Student: The target is a putative adenylate kinase from Archaea, and the binder is a 77-residue minibinder.

The target sequence is: MKIALTGTPGTGKTTVSKLFEEQGNKTVHLTEYVKEKGLGEQKEQFHVNVKEMREALKDEDFNVVEGHLSHHVPVDICIVLRTRPDLLRGRLEKRDYSAEKVEDNVESEALDVILSEAVQEQETVIEIDTTEKRPEEVFEEAKRKIEKGEKSYGNFDWTRFL

The starting binder is: SRELRKALDKYLRLYIKTRDPEVIELLNRVVRTKEELREMVAFIKEVYRAGDPEFKDFKVAYPLLKVAHEVLQRMKR

This is the structural model for those sequences.
Amino acid sequence: MKIALTGTPGTGKTTVSKLFEEQGNKTVHLTEYVKEKGLGEQKEQFHVNVKEMREALKDEDFNVVEGHLSHHVPVDICIVLRTRPDLLRGRLEKRDYSAEKVEDNVESEALDVILSEAVQEQETVIEIDTTEKRPEEVFEEAKRKIEKGEKSYGNFDWTRFL
Amino acid sequence: SRELRKALDKYLRLYIKTRDPEVIELLNRVVRTKEELREMVAFIKEVYRAGDPEFKDFKVAYPLLKVAHEVLQRMKR
Repeated sequence: MKIALTGTPGTGKTTVSKLFEEQGNKTVHLTEYVKEKGLGEQKEQFHVNVKEMREALKDEDFNVVEGHLSHHVPVDICIVLRTRPDLLRGRLEKRDYSAEKVEDNVESEALDVILSEAVQEQETVIEIDTTEKRPEEVFEEAKRKIEKGEKSYGNFDWTRFL
Repeated sequence: SRELRKALDKYLRLYIKTRDPEVIELLNRVVRTKEELREMVAFIKEVYRAGDPEFKDFKVAYPLLKVAHEVLQRMKR
């Protein structure tokens, strides 16, 4: 079974993916993978060739692929991590991000952008709220929902944070 | 507003049928404030949850949130 773990930057994807790794899941960290394989170009921002990335990962042996573009990878279940936009802002402000970049990510989360992309490309999408949850709680919830294999999304309306 | 919801209903259904990028311009002409954008997103989610026949296909309904994001980007100009 192949799992994509996606979400807006700051939703805890990397931390949760490490918990999957610790349990013996072969994990691809997409940002590092695309750089190692030459699947993107550094321009004004790092630009990923999504078609080439999809083709490369089609043949890879993995259990989990993690990254904010991982929902473009053919998988069996796509986990979309979600964080309430006010908490997300606080997390992103601690990074070396411009105020504009922080606000763009907060707006993207409030408008469900990554969820919308995932639903367009994946048969089974599972949305998980990380708001005020420890990474271990998110991980255990993810495992239970993966085992059930039931679609679960569209559960939040955070447009008030726009 | 009732006028905004009527325009949203008209233009979003037109976009689903045609996929014409010019419909985004029509939406941007009636959605000018963040409050109006919030109404647009709420409308999209409402019709999806109600099981509206034209919005039943999840792949059709959720691309409209990306249209809302494009409208927001245009408002910043």

Where do they meet?

Tutor: Binder helices 3 and 4 lie against a helical stretch of the target and nearby loops. There the target mixes acidic residues, including E107, D112 and E117, with nonpolar ones such as L111, V113 and L162. All structures and binding effects here are predictions, not measurements, and may be mistaken. Each round is compared with the incumbent, the best design so far.

Student: Binder Y62, in helix 4, rests against target L115, S116, V119 and Y153. What does Y62T do?

Tutor: The predicted effect is neutral, so the starting design remains the incumbent. Threonine keeps S116 and V119 but loses L115 and Y153. Binder F58 now reaches target V119, which may partly compensate.

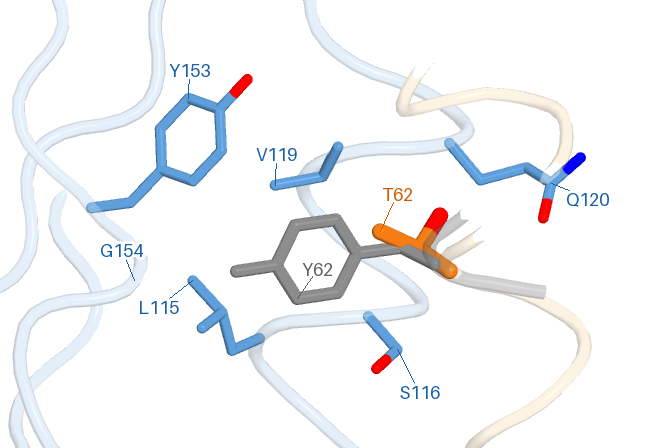
Y62T is shown near target L115, S116, V119 and Y153, with the old side chain gray, the new one orange and target residues blue. Each close-up shows one of several predicted models, with close polar atoms joined by dashes; the discussion ignores those that don't recur across predictions.

Student: And Y62F, which removes only the hydroxyl from that ring?

Tutor: Predicted binding is about the same, and tyrosine stays. Phenylalanine covers the same target residues, and its backbone hydrogen-bonds to S116. The hydroxyl seems dispensable.

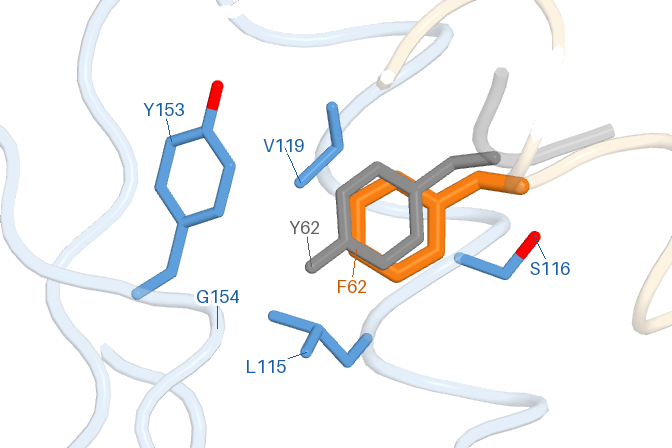
Y62F is shown with target L115, S116, V119 and Y153.

Student: In helix 3, binder K34 forms a salt bridge with target E107 and leans on L162. What about K34A?

Tutor: The calculation disfavors it. Alanine only grazes L162 and cannot pair with E107, so the missing charge pair is the likely cost.

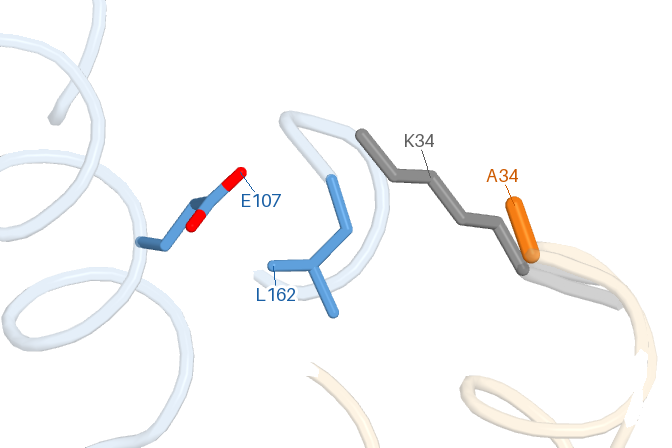
K34A is shown with target E107 and L162.

Student: Binder L37, a turn along, sits against target L111. How does L37R fare?

Tutor: Predicted binding is far weaker. No reliable bound arrangement emerges, so the new contacts are unknown. Plausibly, a long charged side chain is hard to accommodate against a nonpolar leucine.

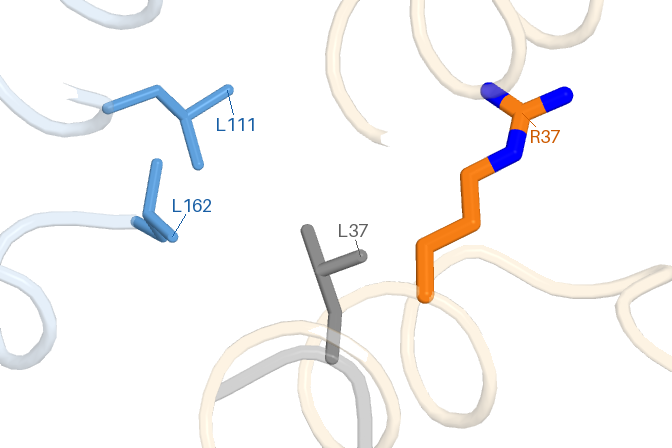
L37R is shown with target L111 and L162.

Student: Binder K45, also in helix 3, pairs with target D112 and hydrogen-bonds to the backbone of F156. What happens with K45G?

Tutor: The predicted effect is negative. Glycine makes no lasting contact with the target, and binder L72 loses target L111. The lost polar interactions probably matter, and glycine may also loosen the helix.

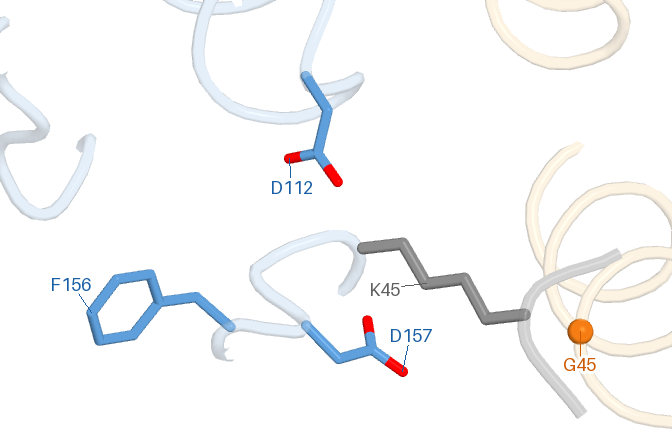
K45G is shown with target D112, F156 and D157.

Student: Binder K59, in helix 4, only brushes target V119 and Q120. What about K59R?

Tutor: The calculation has no real preference, so lysine stays. Arginine forms a salt bridge with target E123, but a charge pair at the rim may gain little over contact with water.

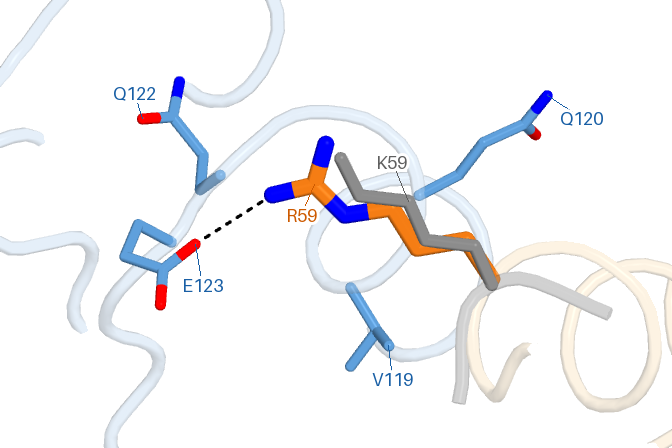
K59R is shown with target V119, Q120, Q122 and E123.

Student: Binder P63, in the same helix, lies against target Q120. What does P63I do?

Tutor: It is strongly favored by the calculation and becomes the incumbent. Isoleucine still meets Q120. Binder K45 trades its hydrogen bond to target F156 for a salt bridge with D157, while binder K34 and L65 lose some packing. These contacts hardly explain so large an effect. A likelier reason is that proline, which lacks a backbone amide hydrogen, suits this helix poorly.

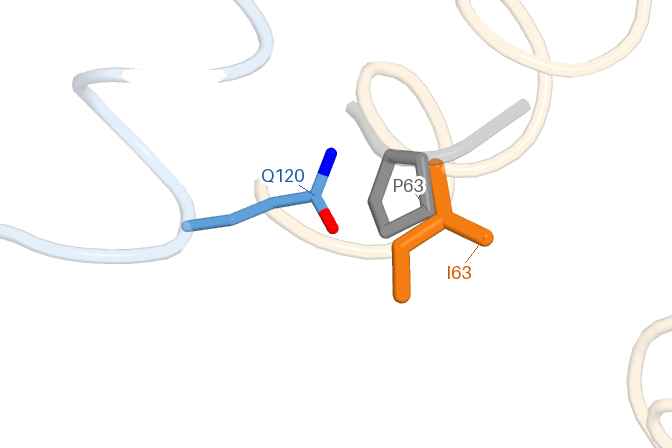
P63I is shown with target Q120.

Student: With I63 in place, what about V41T, where the binder's helix 3 touches target T159?

Tutor: Predicted binding is essentially unchanged, and valine stays. Threonine keeps the T159 contact, probably because the two side chains have nearly the same shape.

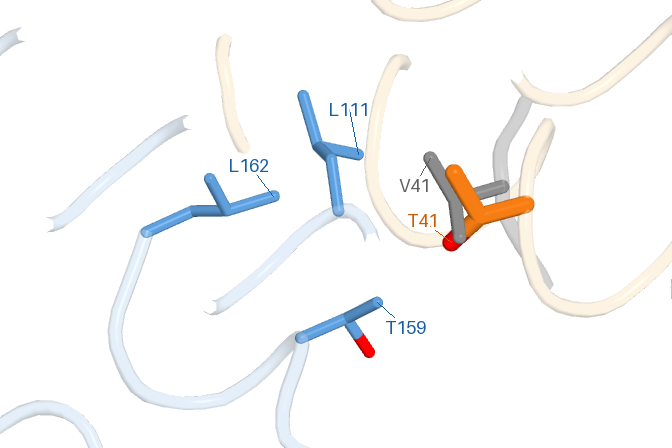
V41T is shown with target L111, T159 and L162.

Student: Binder K66, in helix 4, lies along target S116 and E117 and forms a salt bridge with the latter. How does K66L fare?

Tutor: The predicted effect is positive, so L66 joins I63 in the incumbent. Leucine gives up the salt bridge, keeps touching S116 and E117, and adds target V113. Nonpolar packing appears to be worth more here than the charge pair.

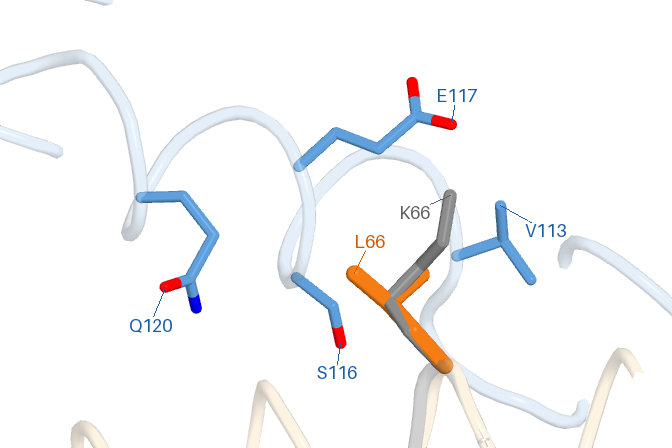
K66L is shown with target V113, S116, E117 and Q120.

Student: Binder K34 still pairs with target E107. What happens with K34F?

Tutor: The calculation strongly disfavors it. Phenylalanine finds no stable partner, and the binder shifts on the target. Together with the alanine result, this suggests the position needs its positive charge.

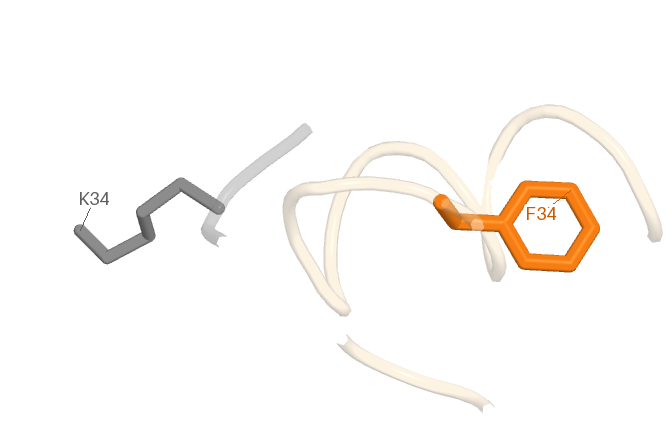
K34F is shown with the old binder laid onto the new pose and no target residue close enough to draw.

Student: Binder R38, in helix 3, contacts target T159 and L162 and hydrogen-bonds to the L162 backbone. Binder L66 covers target V113, S116 and E117. What do R38L and L66K do together?

Tutor: Predicted binding is much weaker. L38 retains only packing against L162, K66 has just a salt bridge with E117, and binder K34 loses its pairing with target E107. Either mutation could be costly, and this round cannot separate them.

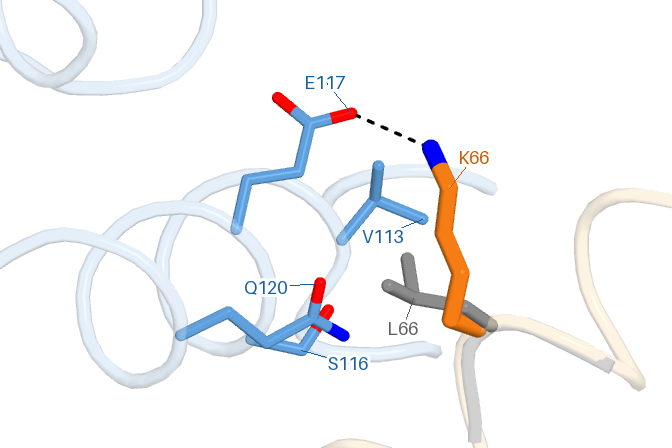
L66K is shown with target V113, S116, E117 and Q120.

Student: Binder L65 lightly touches target L111, D112 and S116, beside L66 on its V113 patch. What about L65V with L66V?

Tutor: The predicted effect is strongly negative. V65 only skims L111 and S116, and V66 only skims S116 and Q120. Valine is shorter than leucine and less suited to helices, so both reach and helix stability may suffer, though neither mutation can be singled out.

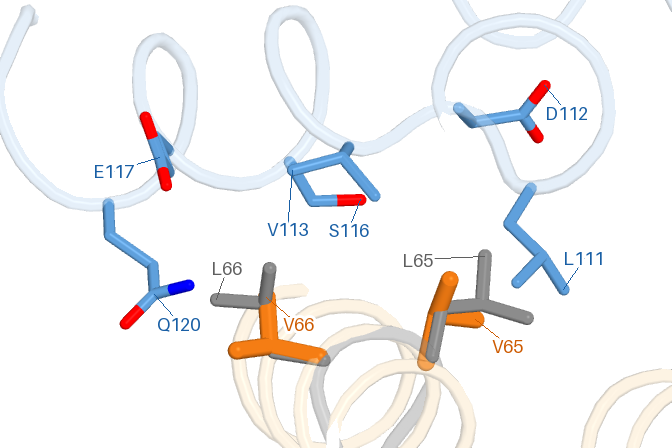
L65V and L66V are shown with target L111, D112, V113, S116 and E117.

Student: Binder R49, in helix 3, has a glancing contact with target G154. What does R49W do?

Tutor: It comes out level in the calculation, and arginine stays. Tryptophan settles against G154, but covering a loop glycine apparently adds little.

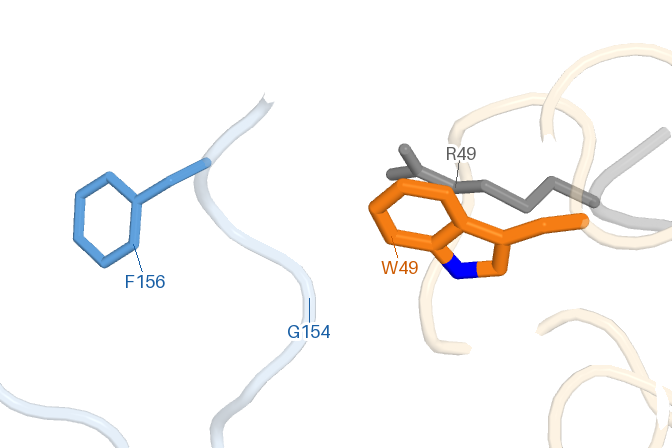
R49W is shown with target G154 and F156.

Student: In the incumbent, binder I63 only just reaches target Q120. How about I63L?

Tutor: The predicted effect is neutral, so isoleucine is kept. Leucine touches Q120 just as lightly. This fits the idea that the earlier gain comes from removing proline, more than from any particular side-chain contact.

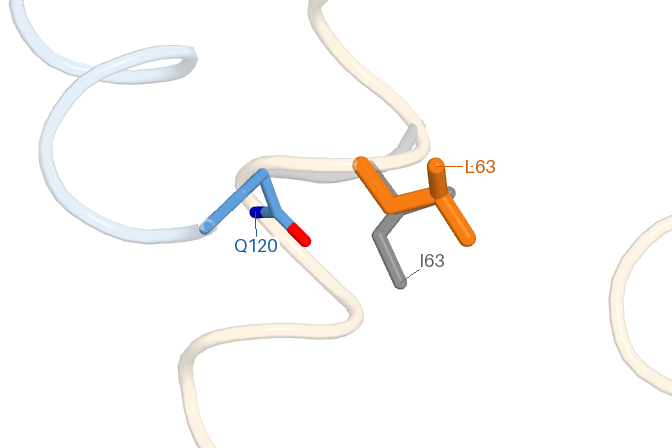
I63L is shown with target Q120.

Student: In helix 4, binder F58 now has no consistent target contact, while H69 rests on target L111 and V113. What happens with F58P and H69W?

Tutor: Predicted binding is stronger, and both mutations enter the incumbent. P58 meets target Y153, and W69 keeps L111 and V113 while extending to E107 and S108. Binder K34 and R49 also gain salt bridges with target E103 and D157, respectively. The larger ring may fill the surface better, and proline may be tolerated this early in the helix, but the credit belongs to the pair.

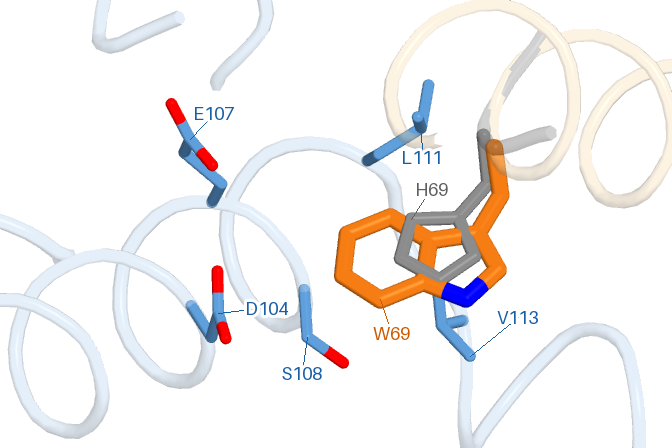
H69W is shown with target E107, S108, L111 and V113.

Student: Binder K76, near the end of helix 4, forms salt bridges with target D104 and E107. What about K76Y?

Tutor: Predicted binding hardly moves, and lysine stays. Tyrosine lies against E107 and hydrogen-bonds to it, while binder W69 reaches D104. Those contacts may offset the lost charge pairs.

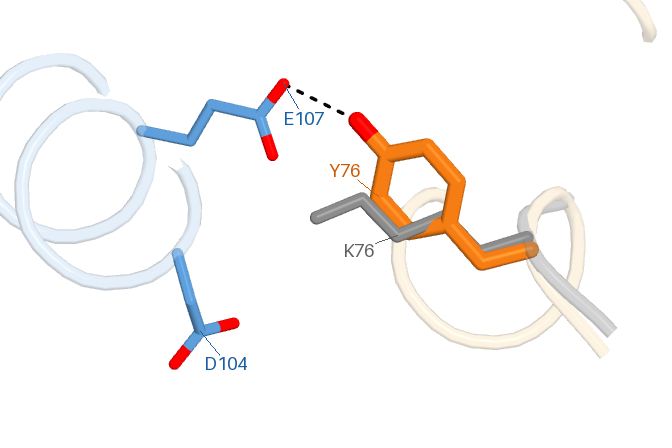
K76Y is shown with target D104 and E107.

Student: Binder L66 still covers target V113, S116 and E117. What does L66K do alone?

Tutor: It is heavily disfavored by the calculation. Lysine touches the same residues and adds a salt bridge with E117, so the contacts alone do not explain the result. Stripping water from a charge beside V113 may cost more than the bridge returns.

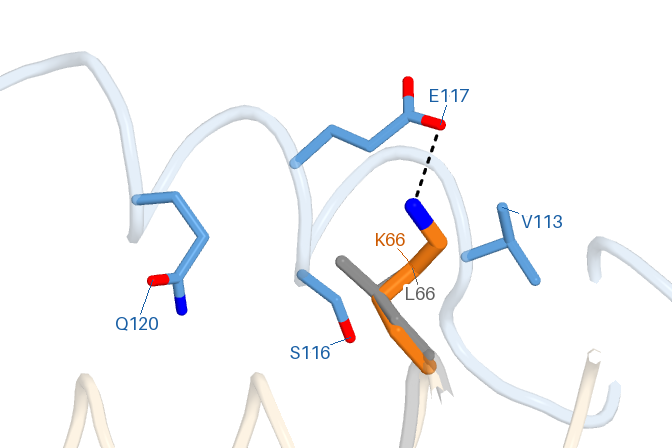
L66K is shown with target V113, S116, E117 and Q120.

Student: And L65K, where the binder's leucine lightly touches target L111, D112 and S116?

Tutor: Predicted binding is weaker. K65 lies against D112 and forms a salt bridge with it, but binder K45 loses its own bridge to D112. The new lysine seems to compete for a partner that is already taken.

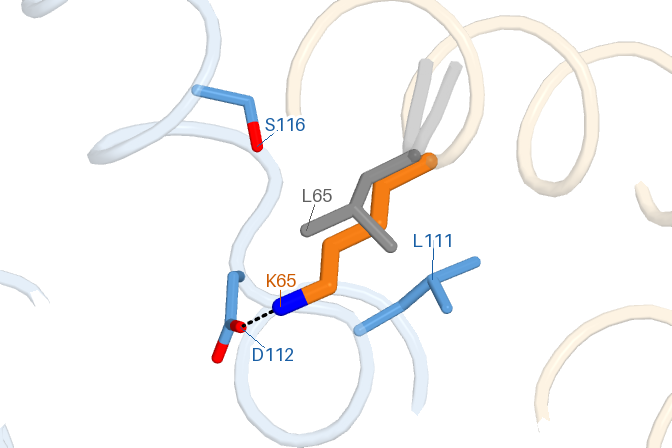
L65K is shown with target L111, D112 and S116.

Student: Binder A68, a turn beyond that loosely touching L65, sits against target L111. What do L65M and A68Q do together?

Tutor: The predicted effect is negative. M65 presses on L111 while Q68 scarcely reaches it. Binder V41 loses L111, and binder R38 loses its packing against target T159 and L162. The longer side chains may crowd helix 3 away, though their separate effects are unknown.

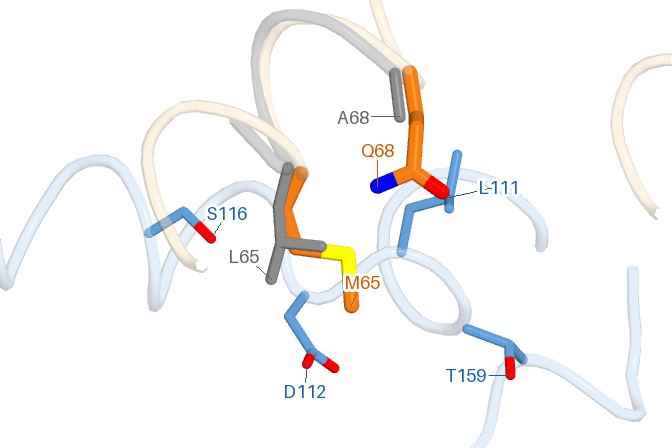
L65M and A68Q are shown with target L111, D112, S116 and T159.

Student: Which design is best overall?

Tutor: The incumbent carrying F58P, P63I, K66L and H69W. Its predicted binding is far stronger than that of the start, and its interface is modelled with confidence.

Its sequence is: SRELRKALDKYLRLYIKTRDPEVIELLNRVVRTKEELREMVAFIKEVYRAGDPEFKDPKVAYILLLVAWEVLQRMKR

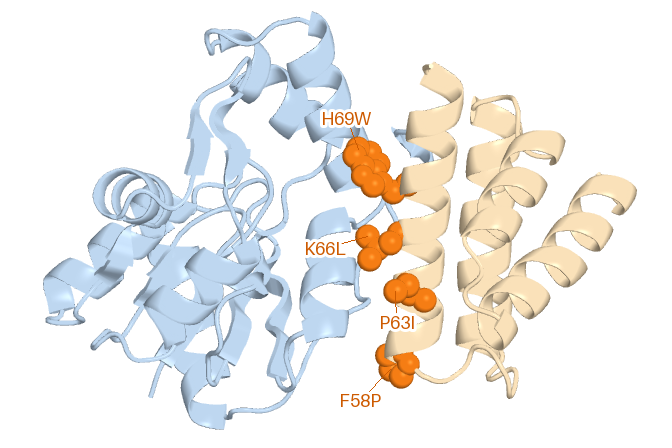
The whole final complex is shown with the target pale blue, the binder pale orange and the side chains that differ from the start as orange spheres.

Student: So what does this target want from a binder?

Tutor: The predictions favor nonpolar packing around target L111 and V113, flanked by positive charges facing the acidic residues. On binder helix 4, they favor leucine over lysine at 66, isoleucine or leucine in place of proline at 63, and W69 together with P58. Position 62 accepts tyrosine, phenylalanine or threonine despite its broad contact.

On binder helix 3, they favor K34 facing target E107, K45 facing target D112 and D157, and leucine over arginine at 37. Binder R38, L65 and A68 also look worth keeping, although the evidence for R38 and A68 comes only from paired mutations. The substitutions at binder 41, 49, 59 and 76 make little predicted difference.

The calculation disfavors removing the lysines at 34 or 45, putting a positive charge at 37, 65 or 66, and shortening both 65 and 66 to valine. An added salt bridge is no guarantee of stronger predicted binding, especially where it replaces a leucine or takes another residue's partner.